Mutating a nanobody against a SnoaL-like protein

The target is a SnoaL-like domain-containing protein from Actinomycetes.

Target sequence: MVLREYMARMDGQDPDKALELLEPDFGFLIALPSGQRSGASRADFADYIAGRAAVDRTHEITRYAVDGDVETAYGFVVEKGAAVGAFLSAVRVSPAGLMARYQSFFTTDFDLVDRP

Starting nanobody, numbered sequentially along the chain: EVQLVESGGGVVQPGGSLRLSCAASGSTFSPFLMAWYRQAPGKQRELVALIVANGRTNSADSVKGRFTISRVNAKDTVYLQMNSLRPEDTALYYCYMSILDMFFSDEYWGQGTLVTVSS

All structures and changes in binding described here are computational predictions, unconfirmed by experiment.

The first candidate carries F32I, in CDR1, and is predicted to be advantageous. Phe32 lies against target Val84, Phe106 and Thr108, while the smaller isoleucine keeps only Val84. Elsewhere, binder Phe29 leaves target Ser34, binder Tyr37 reaches target Lys80, and the binder's Ile99 backbone hydrogen-bonds to target Arg57. A compact side chain may let neighboring loops settle better. This candidate becomes the reference, the design on which further mutations are made and judged.

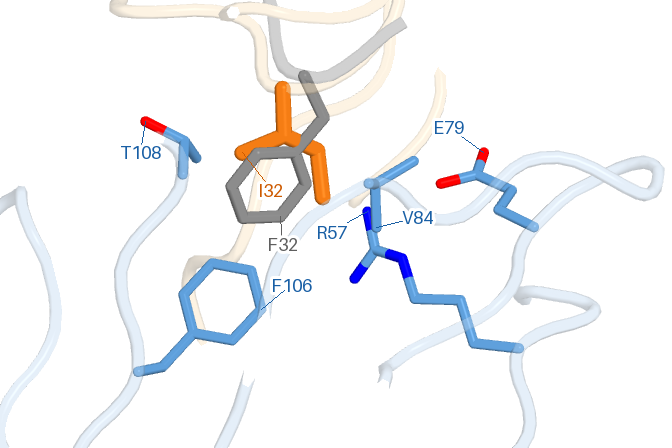
F32I with target Arg57, Glu79, Val84, Phe106 and Thr108, showing the old side chain in gray, the new one in orange and target residues in blue. Each close-up shows one of several predicted models, with close polar atoms joined by dashes; the text goes by what most predictions agree on, which may be fewer bonds.

With Y96R, in CDR3, computed binding goes down. Tyr96 hydrogen-bonds to target Glu79 and rests against target Lys80. Arginine forms a salt bridge with Glu79 but gives up Lys80, and binder Ile32 and Leu33 both lose target Val84. The new charge pair apparently does not repay the lost packing.

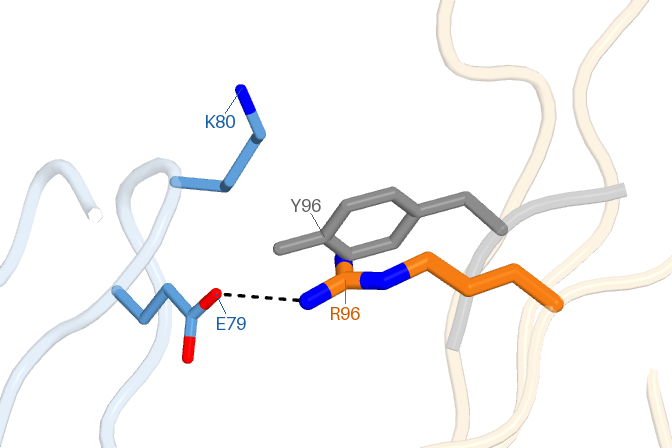
Y96R with target Glu79 and Lys80.

S98I and D106F, both in CDR3, together underperform in silico. Isoleucine touches target Glu79 but cannot hydrogen-bond to it as Ser98 does. Asp106 contacts target Val55 and forms a salt bridge with target Arg57, whereas phenylalanine finds no stable partner. The pose moves, and either polar loss could be responsible.

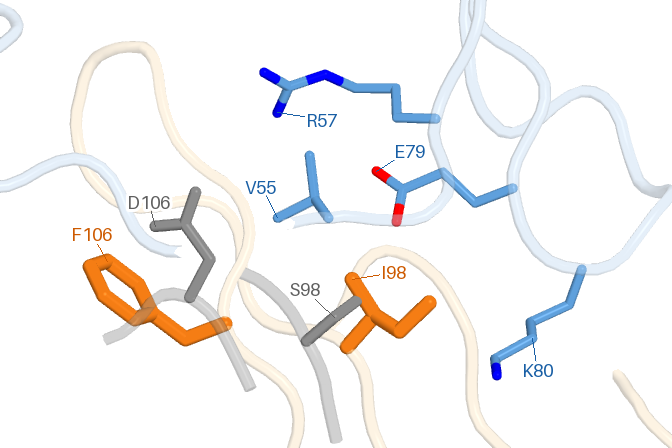
S98I and D106F with target Val55, Arg57, Glu79 and Lys80.

The CDR3 mutation F103L is predicted to be tolerated. Phe103 only grazes target Arg37 in this reference, while leucine sits against both Arg37 and target Tyr48. The added contact brings no clear gain, so phenylalanine stays.

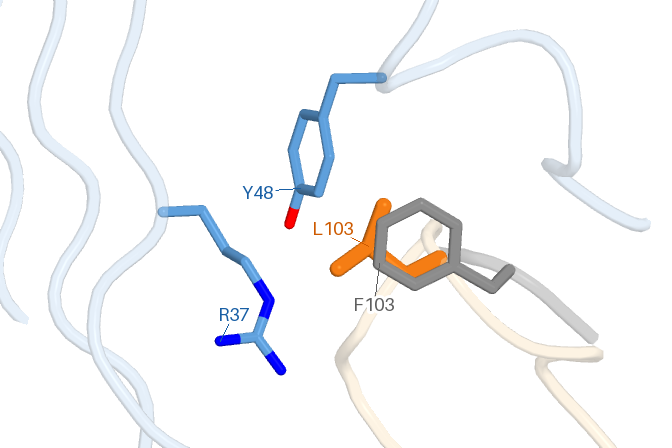
F103L with target Arg37 and Tyr48.

I99A, also in CDR3, leaves computed binding about level and is not retained. Binder residue 99 hydrogen-bonds to target Arg57 through its backbone, which alanine does equally well. The isoleucine side chain seems to contribute little in this pose.

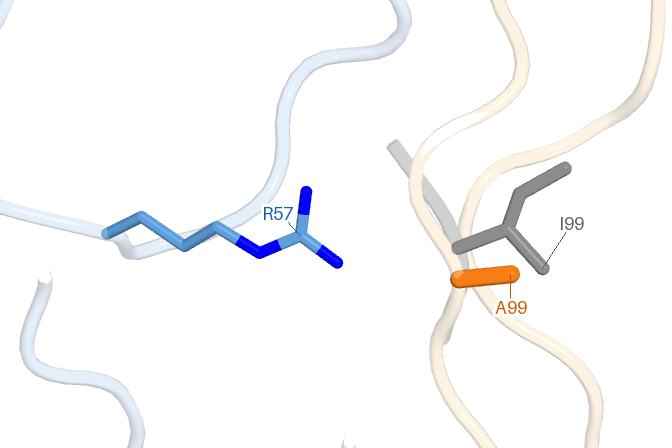
I99A with target Arg57.

For S98G, computed binding goes down sharply. Glycine has no hydroxyl to offer target Glu79, and binder Leu33 loses its contact with that glutamate too. Glycine also makes a backbone more flexible, so a looser CDR3 may add to the cost.

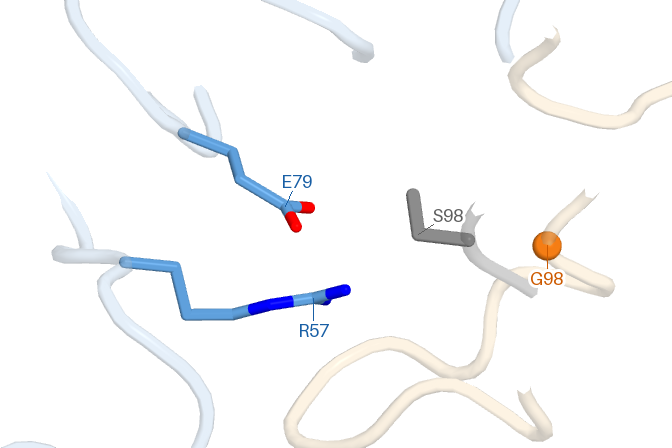
S98G with target Arg57 and Glu79.

Combining I32Y with the CDR3 mutation M102D is predicted to be severely damaging. In the reference, Ile32 contacts target Val84, and Met102 brushes target Tyr48 and Arg52. The candidate cannot be placed reliably on the target, so the effects of the bulky ring and the new negative charge cannot be separated.

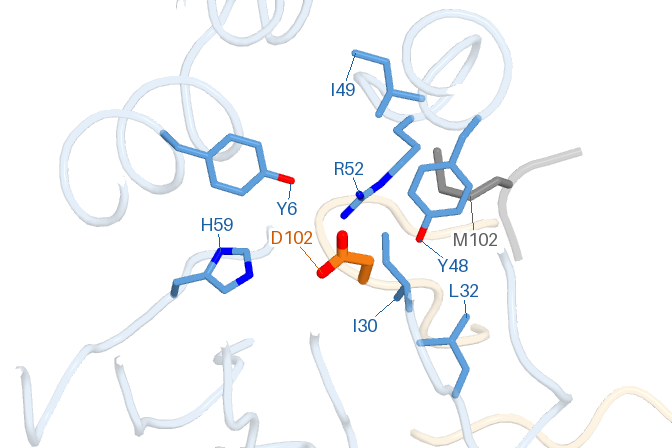
M102D laid onto the reference pose, with target Tyr6, Ile30, Leu32, Tyr48, Ile49, Arg52 and His59.

V52F, in CDR2, paired with M102E is computed to be highly unfavorable. Again no dependable binding arrangement emerges. Phenylalanine may be too large where Val52 meets target Val84. An acid at binder position 102 is common to this candidate and the previous one, which makes it suspect, but it is never tested alone.

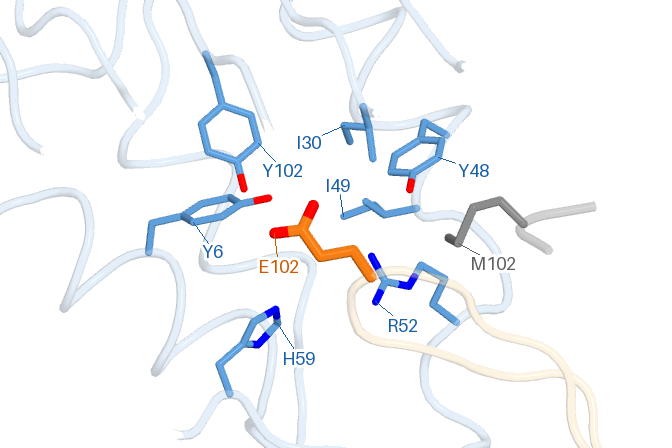
M102E laid onto the reference pose, with target Tyr6, Ile30, Tyr48, Ile49, Arg52, His59 and Tyr102.

Y96M performs much like the reference in silico. Methionine gives up the hydrogen bond to target Glu79 and only skims target Lys80. That bond therefore looks dispensable, and the earlier cost of arginine may reflect its charge or shape. Tyr96 is kept.

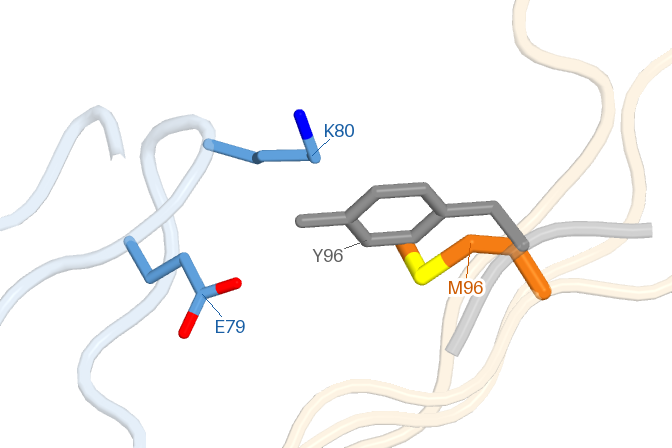
Y96M with target Glu79 and Lys80.

The mutation I32Q is predicted to be tolerated. Glutamine trades target Val84 for Thr108 as the nanobody repositions. Binder Asn54 gains a hydrogen bond to that threonine's backbone and binder Leu100 takes up Val84, while binder Ser98 loses its bond to target Glu79. The exchanges appear to cancel, and Ile32 remains.

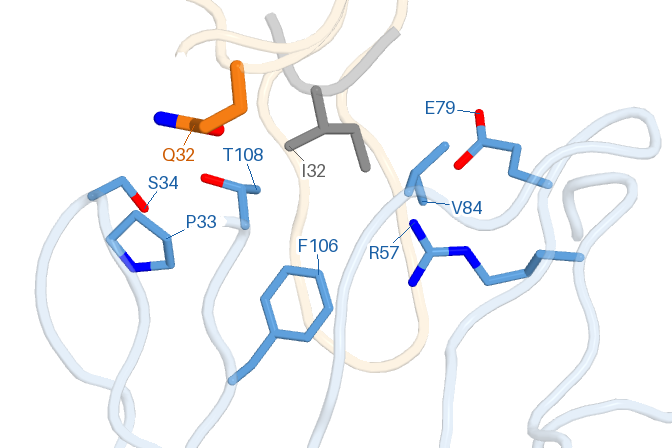
I32Q with target Pro33, Ser34, Arg57, Glu79, Val84, Phe106 and Thr108.

With L50Q and A53M, both in CDR2, computed binding hardly moves. Glutamine swaps leucine's nonpolar contact with target Ala82 for a hydrogen bond to the backbone of target Lys80. Methionine lies against target Thr108, as alanine does. Neither mutation is carried forward.

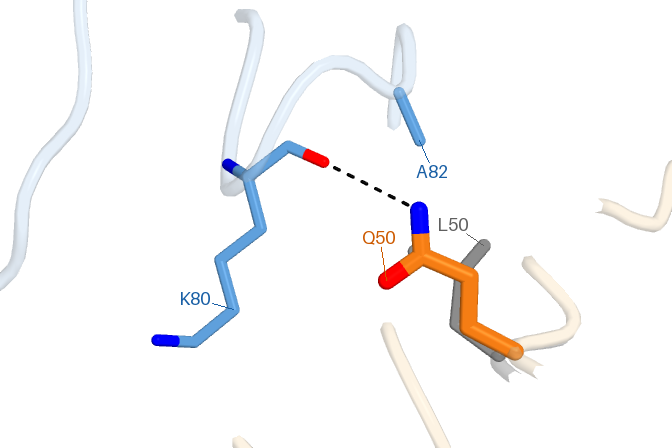
L50Q with target Lys80 and Ala82.

The pair L33P and S98D underperforms badly in silico. In the reference, CDR1 residue Leu33 covers target Glu79 and Val84, and Ser98 bonds to the same glutamate. The candidate yields no trustworthy pose. Proline could distort CDR1 and aspartate could repel Glu79, but both explanations are inferences.

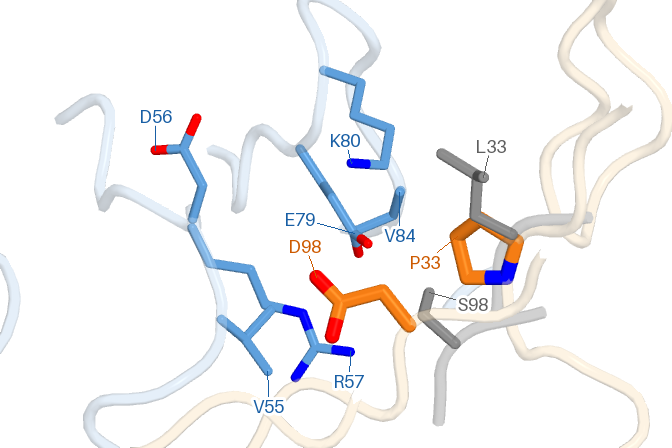
L33P and S98D laid onto the reference pose, with target Val55, Asp56, Arg57, Glu79, Lys80 and Val84.

L50Y together with M102R is predicted to be strongly advantageous. Tyrosine keeps leucine's contact with target Ala82, while arginine leaves methionine's place near target Tyr48 and Arg52 and lightly touches target Arg37. These local contacts explain little, but the whole pose changes. Binder Phe29 regains target Ser34, binder Leu33 reaches target Ala82, and binder Leu100 meets target Pro33. The hydrogen bonds from binder Tyr96 to target Glu79 and from binder Ile99 to target Arg57 disappear. The gain may come from this reseating, and neither mutation can be credited alone. The candidate becomes the reference.

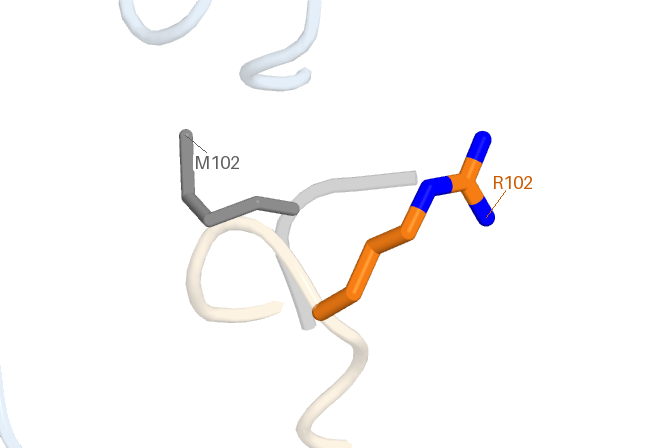
M102R, with the old binder laid onto the new pose and no target residue close enough to be drawn.

D101P, in CDR3, is computed to be very unfavorable. Proline preserves the backbone hydrogen bond that Asp101 makes to target Ser34, but its neighbors suffer. Binder Leu100 slips from target Pro33 and Ser34 to target Leu32, and binder Phe103 loses target Gly51. The rigid ring probably reshapes the loop.

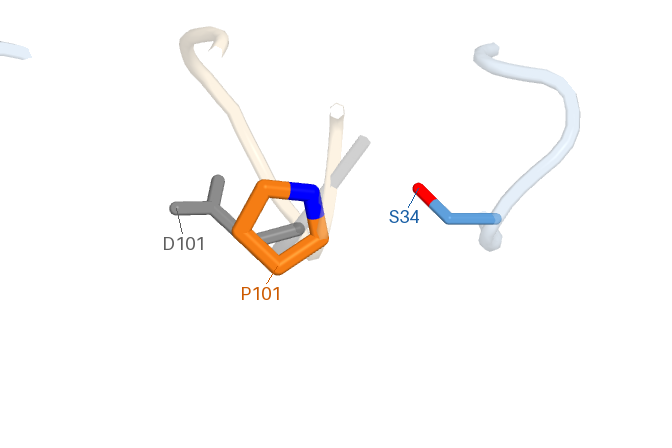
D101P with target Ser34.

With I32L, computed binding goes down. Ile32 now touches target Val84 and Thr108. Leucine keeps Val84 but exchanges Thr108 for target Phe106, and binder Leu33 loses Val84. The two side chains are isomers, so shape is the likely cause. Like the original phenylalanine, leucine reaches Phe106 yet fares worse than isoleucine.

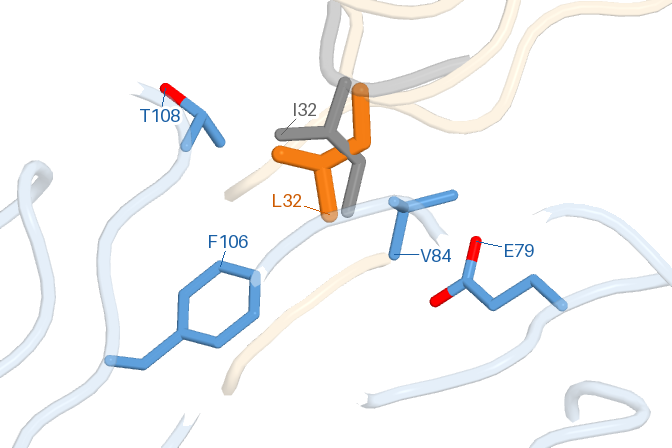
I32L with target Glu79, Val84, Phe106 and Thr108.

Y50M combined with F103L is predicted to be very damaging. Methionine retains target Ala82 and adds Lys80. In this reference, Phe103 nestles among target Arg37, Tyr48, Gly51 and Arg52 and hydrogen-bonds to Tyr48 through its backbone, whereas leucine keeps only the packing with Arg37 and Tyr48. The pose shifts, undoing the Phe29, Leu33 and Leu100 contacts that the binder gained with L50Y and M102R. The earlier tolerance of F103L may not apply here, although Y50M could also be responsible.

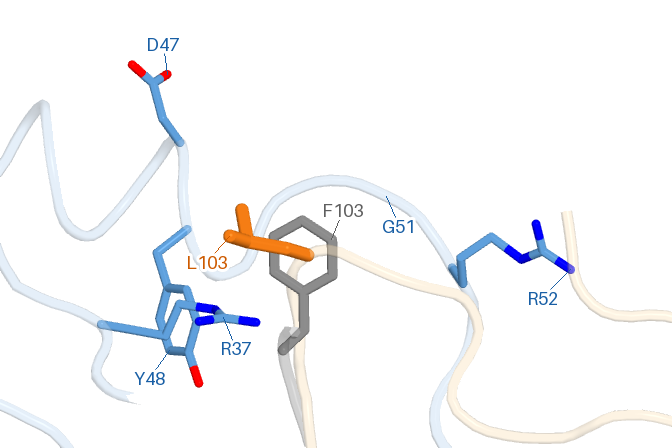
F103L with target Arg37, Asp47, Tyr48, Gly51 and Arg52.

The L33N candidate underperforms by a wide margin in silico. Leu33 spans target Glu79, Ala82 and Val84. Asparagine hydrogen-bonds to Glu79 and keeps Val84 but loses Ala82. Binder Phe29 and Leu100 also leave the target's Pro33–Ser34 loop, and binder Arg56 comes close to the like-charged target Arg115. A hydrogen bond seems a poor substitute for leucine's nonpolar surface.

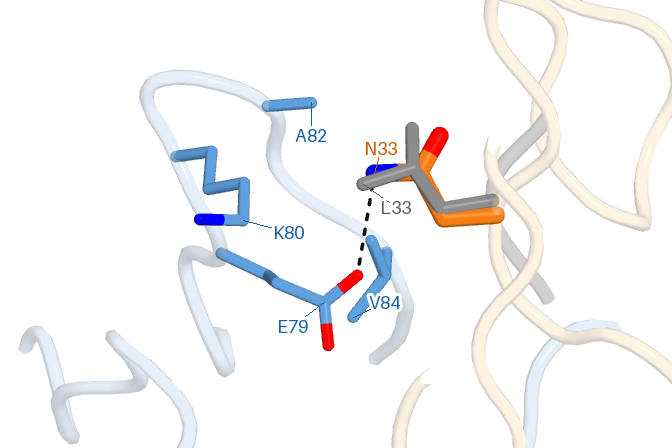
L33N with target Glu79, Lys80, Ala82 and Val84.

E107F, in CDR3, sends computed binding steeply down. Phenylalanine still contacts target Val55 but cannot reproduce glutamate's salt bridge with target Lys80. Binder Phe29, Leu33 and Leu100 again lose target Ser34, Ala82 and Pro33, respectively, suggesting that the charge pair helps hold the wider arrangement.

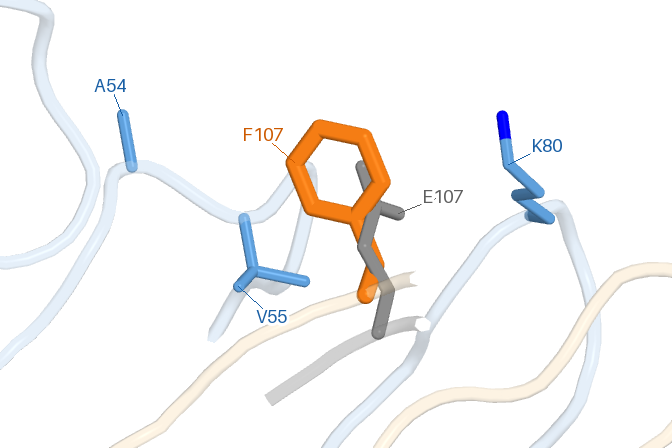
E107F with target Ala54, Val55 and Lys80.

The best design overall carries F32I, L50Y and M102R. It far outperforms the starting nanobody in silico, and its interface is predicted with confidence.

Final sequence: EVQLVESGGGVVQPGGSLRLSCAASGSTFSPILMAWYRQAPGKQRELVAYIVANGRTNSADSVKGRFTISRVNAKDTVYLQMNSLRPEDTALYYCYMSILDRFFSDEYWGQGTLVTVSS

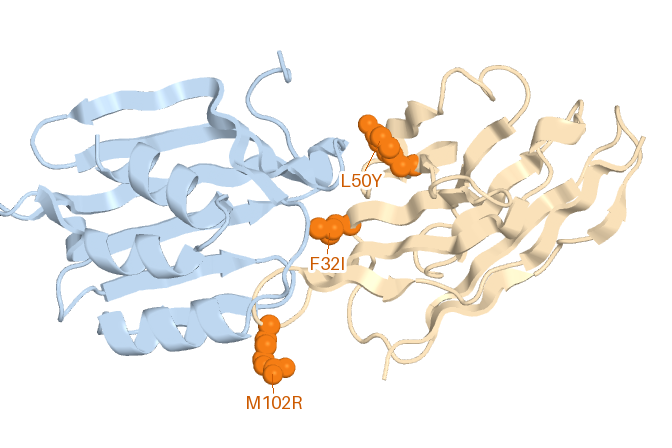
The final complex, with the target in pale blue, the binder in pale orange and side chains that differ from the start as orange spheres.

The predictions favor nonpolar cover over target Ala82 and Val84, supplied by binder Ile32, Leu33, Tyr50 and Val52, with isoleucine preferred to leucine or phenylalanine at position 32. At target Glu79 and Lys80, they favor a small hydroxyl at binder position 98 and an acid at 107. Tyr50 and Arg102 are supported as a pair. In the resulting pose, binder Phe29, Leu100 and Asp101 hold the target's Pro33–Ser34 loop, and the Phe103 ring lies against the helix bearing target Tyr48. Binder Phe104, beside target Leu32, Val77 and Phe106, and binder Arg56, paired with target Asp111, also contribute contacts but are never varied.

The predictions disfavor asparagine at binder position 33, arginine at 96, glycine at 98, proline at 101 and phenylalanine at 107. Acids at 102 are suspect, on evidence from paired mutations only. An added hydrogen bond or salt bridge is not expected to help when it costs the surrounding packing.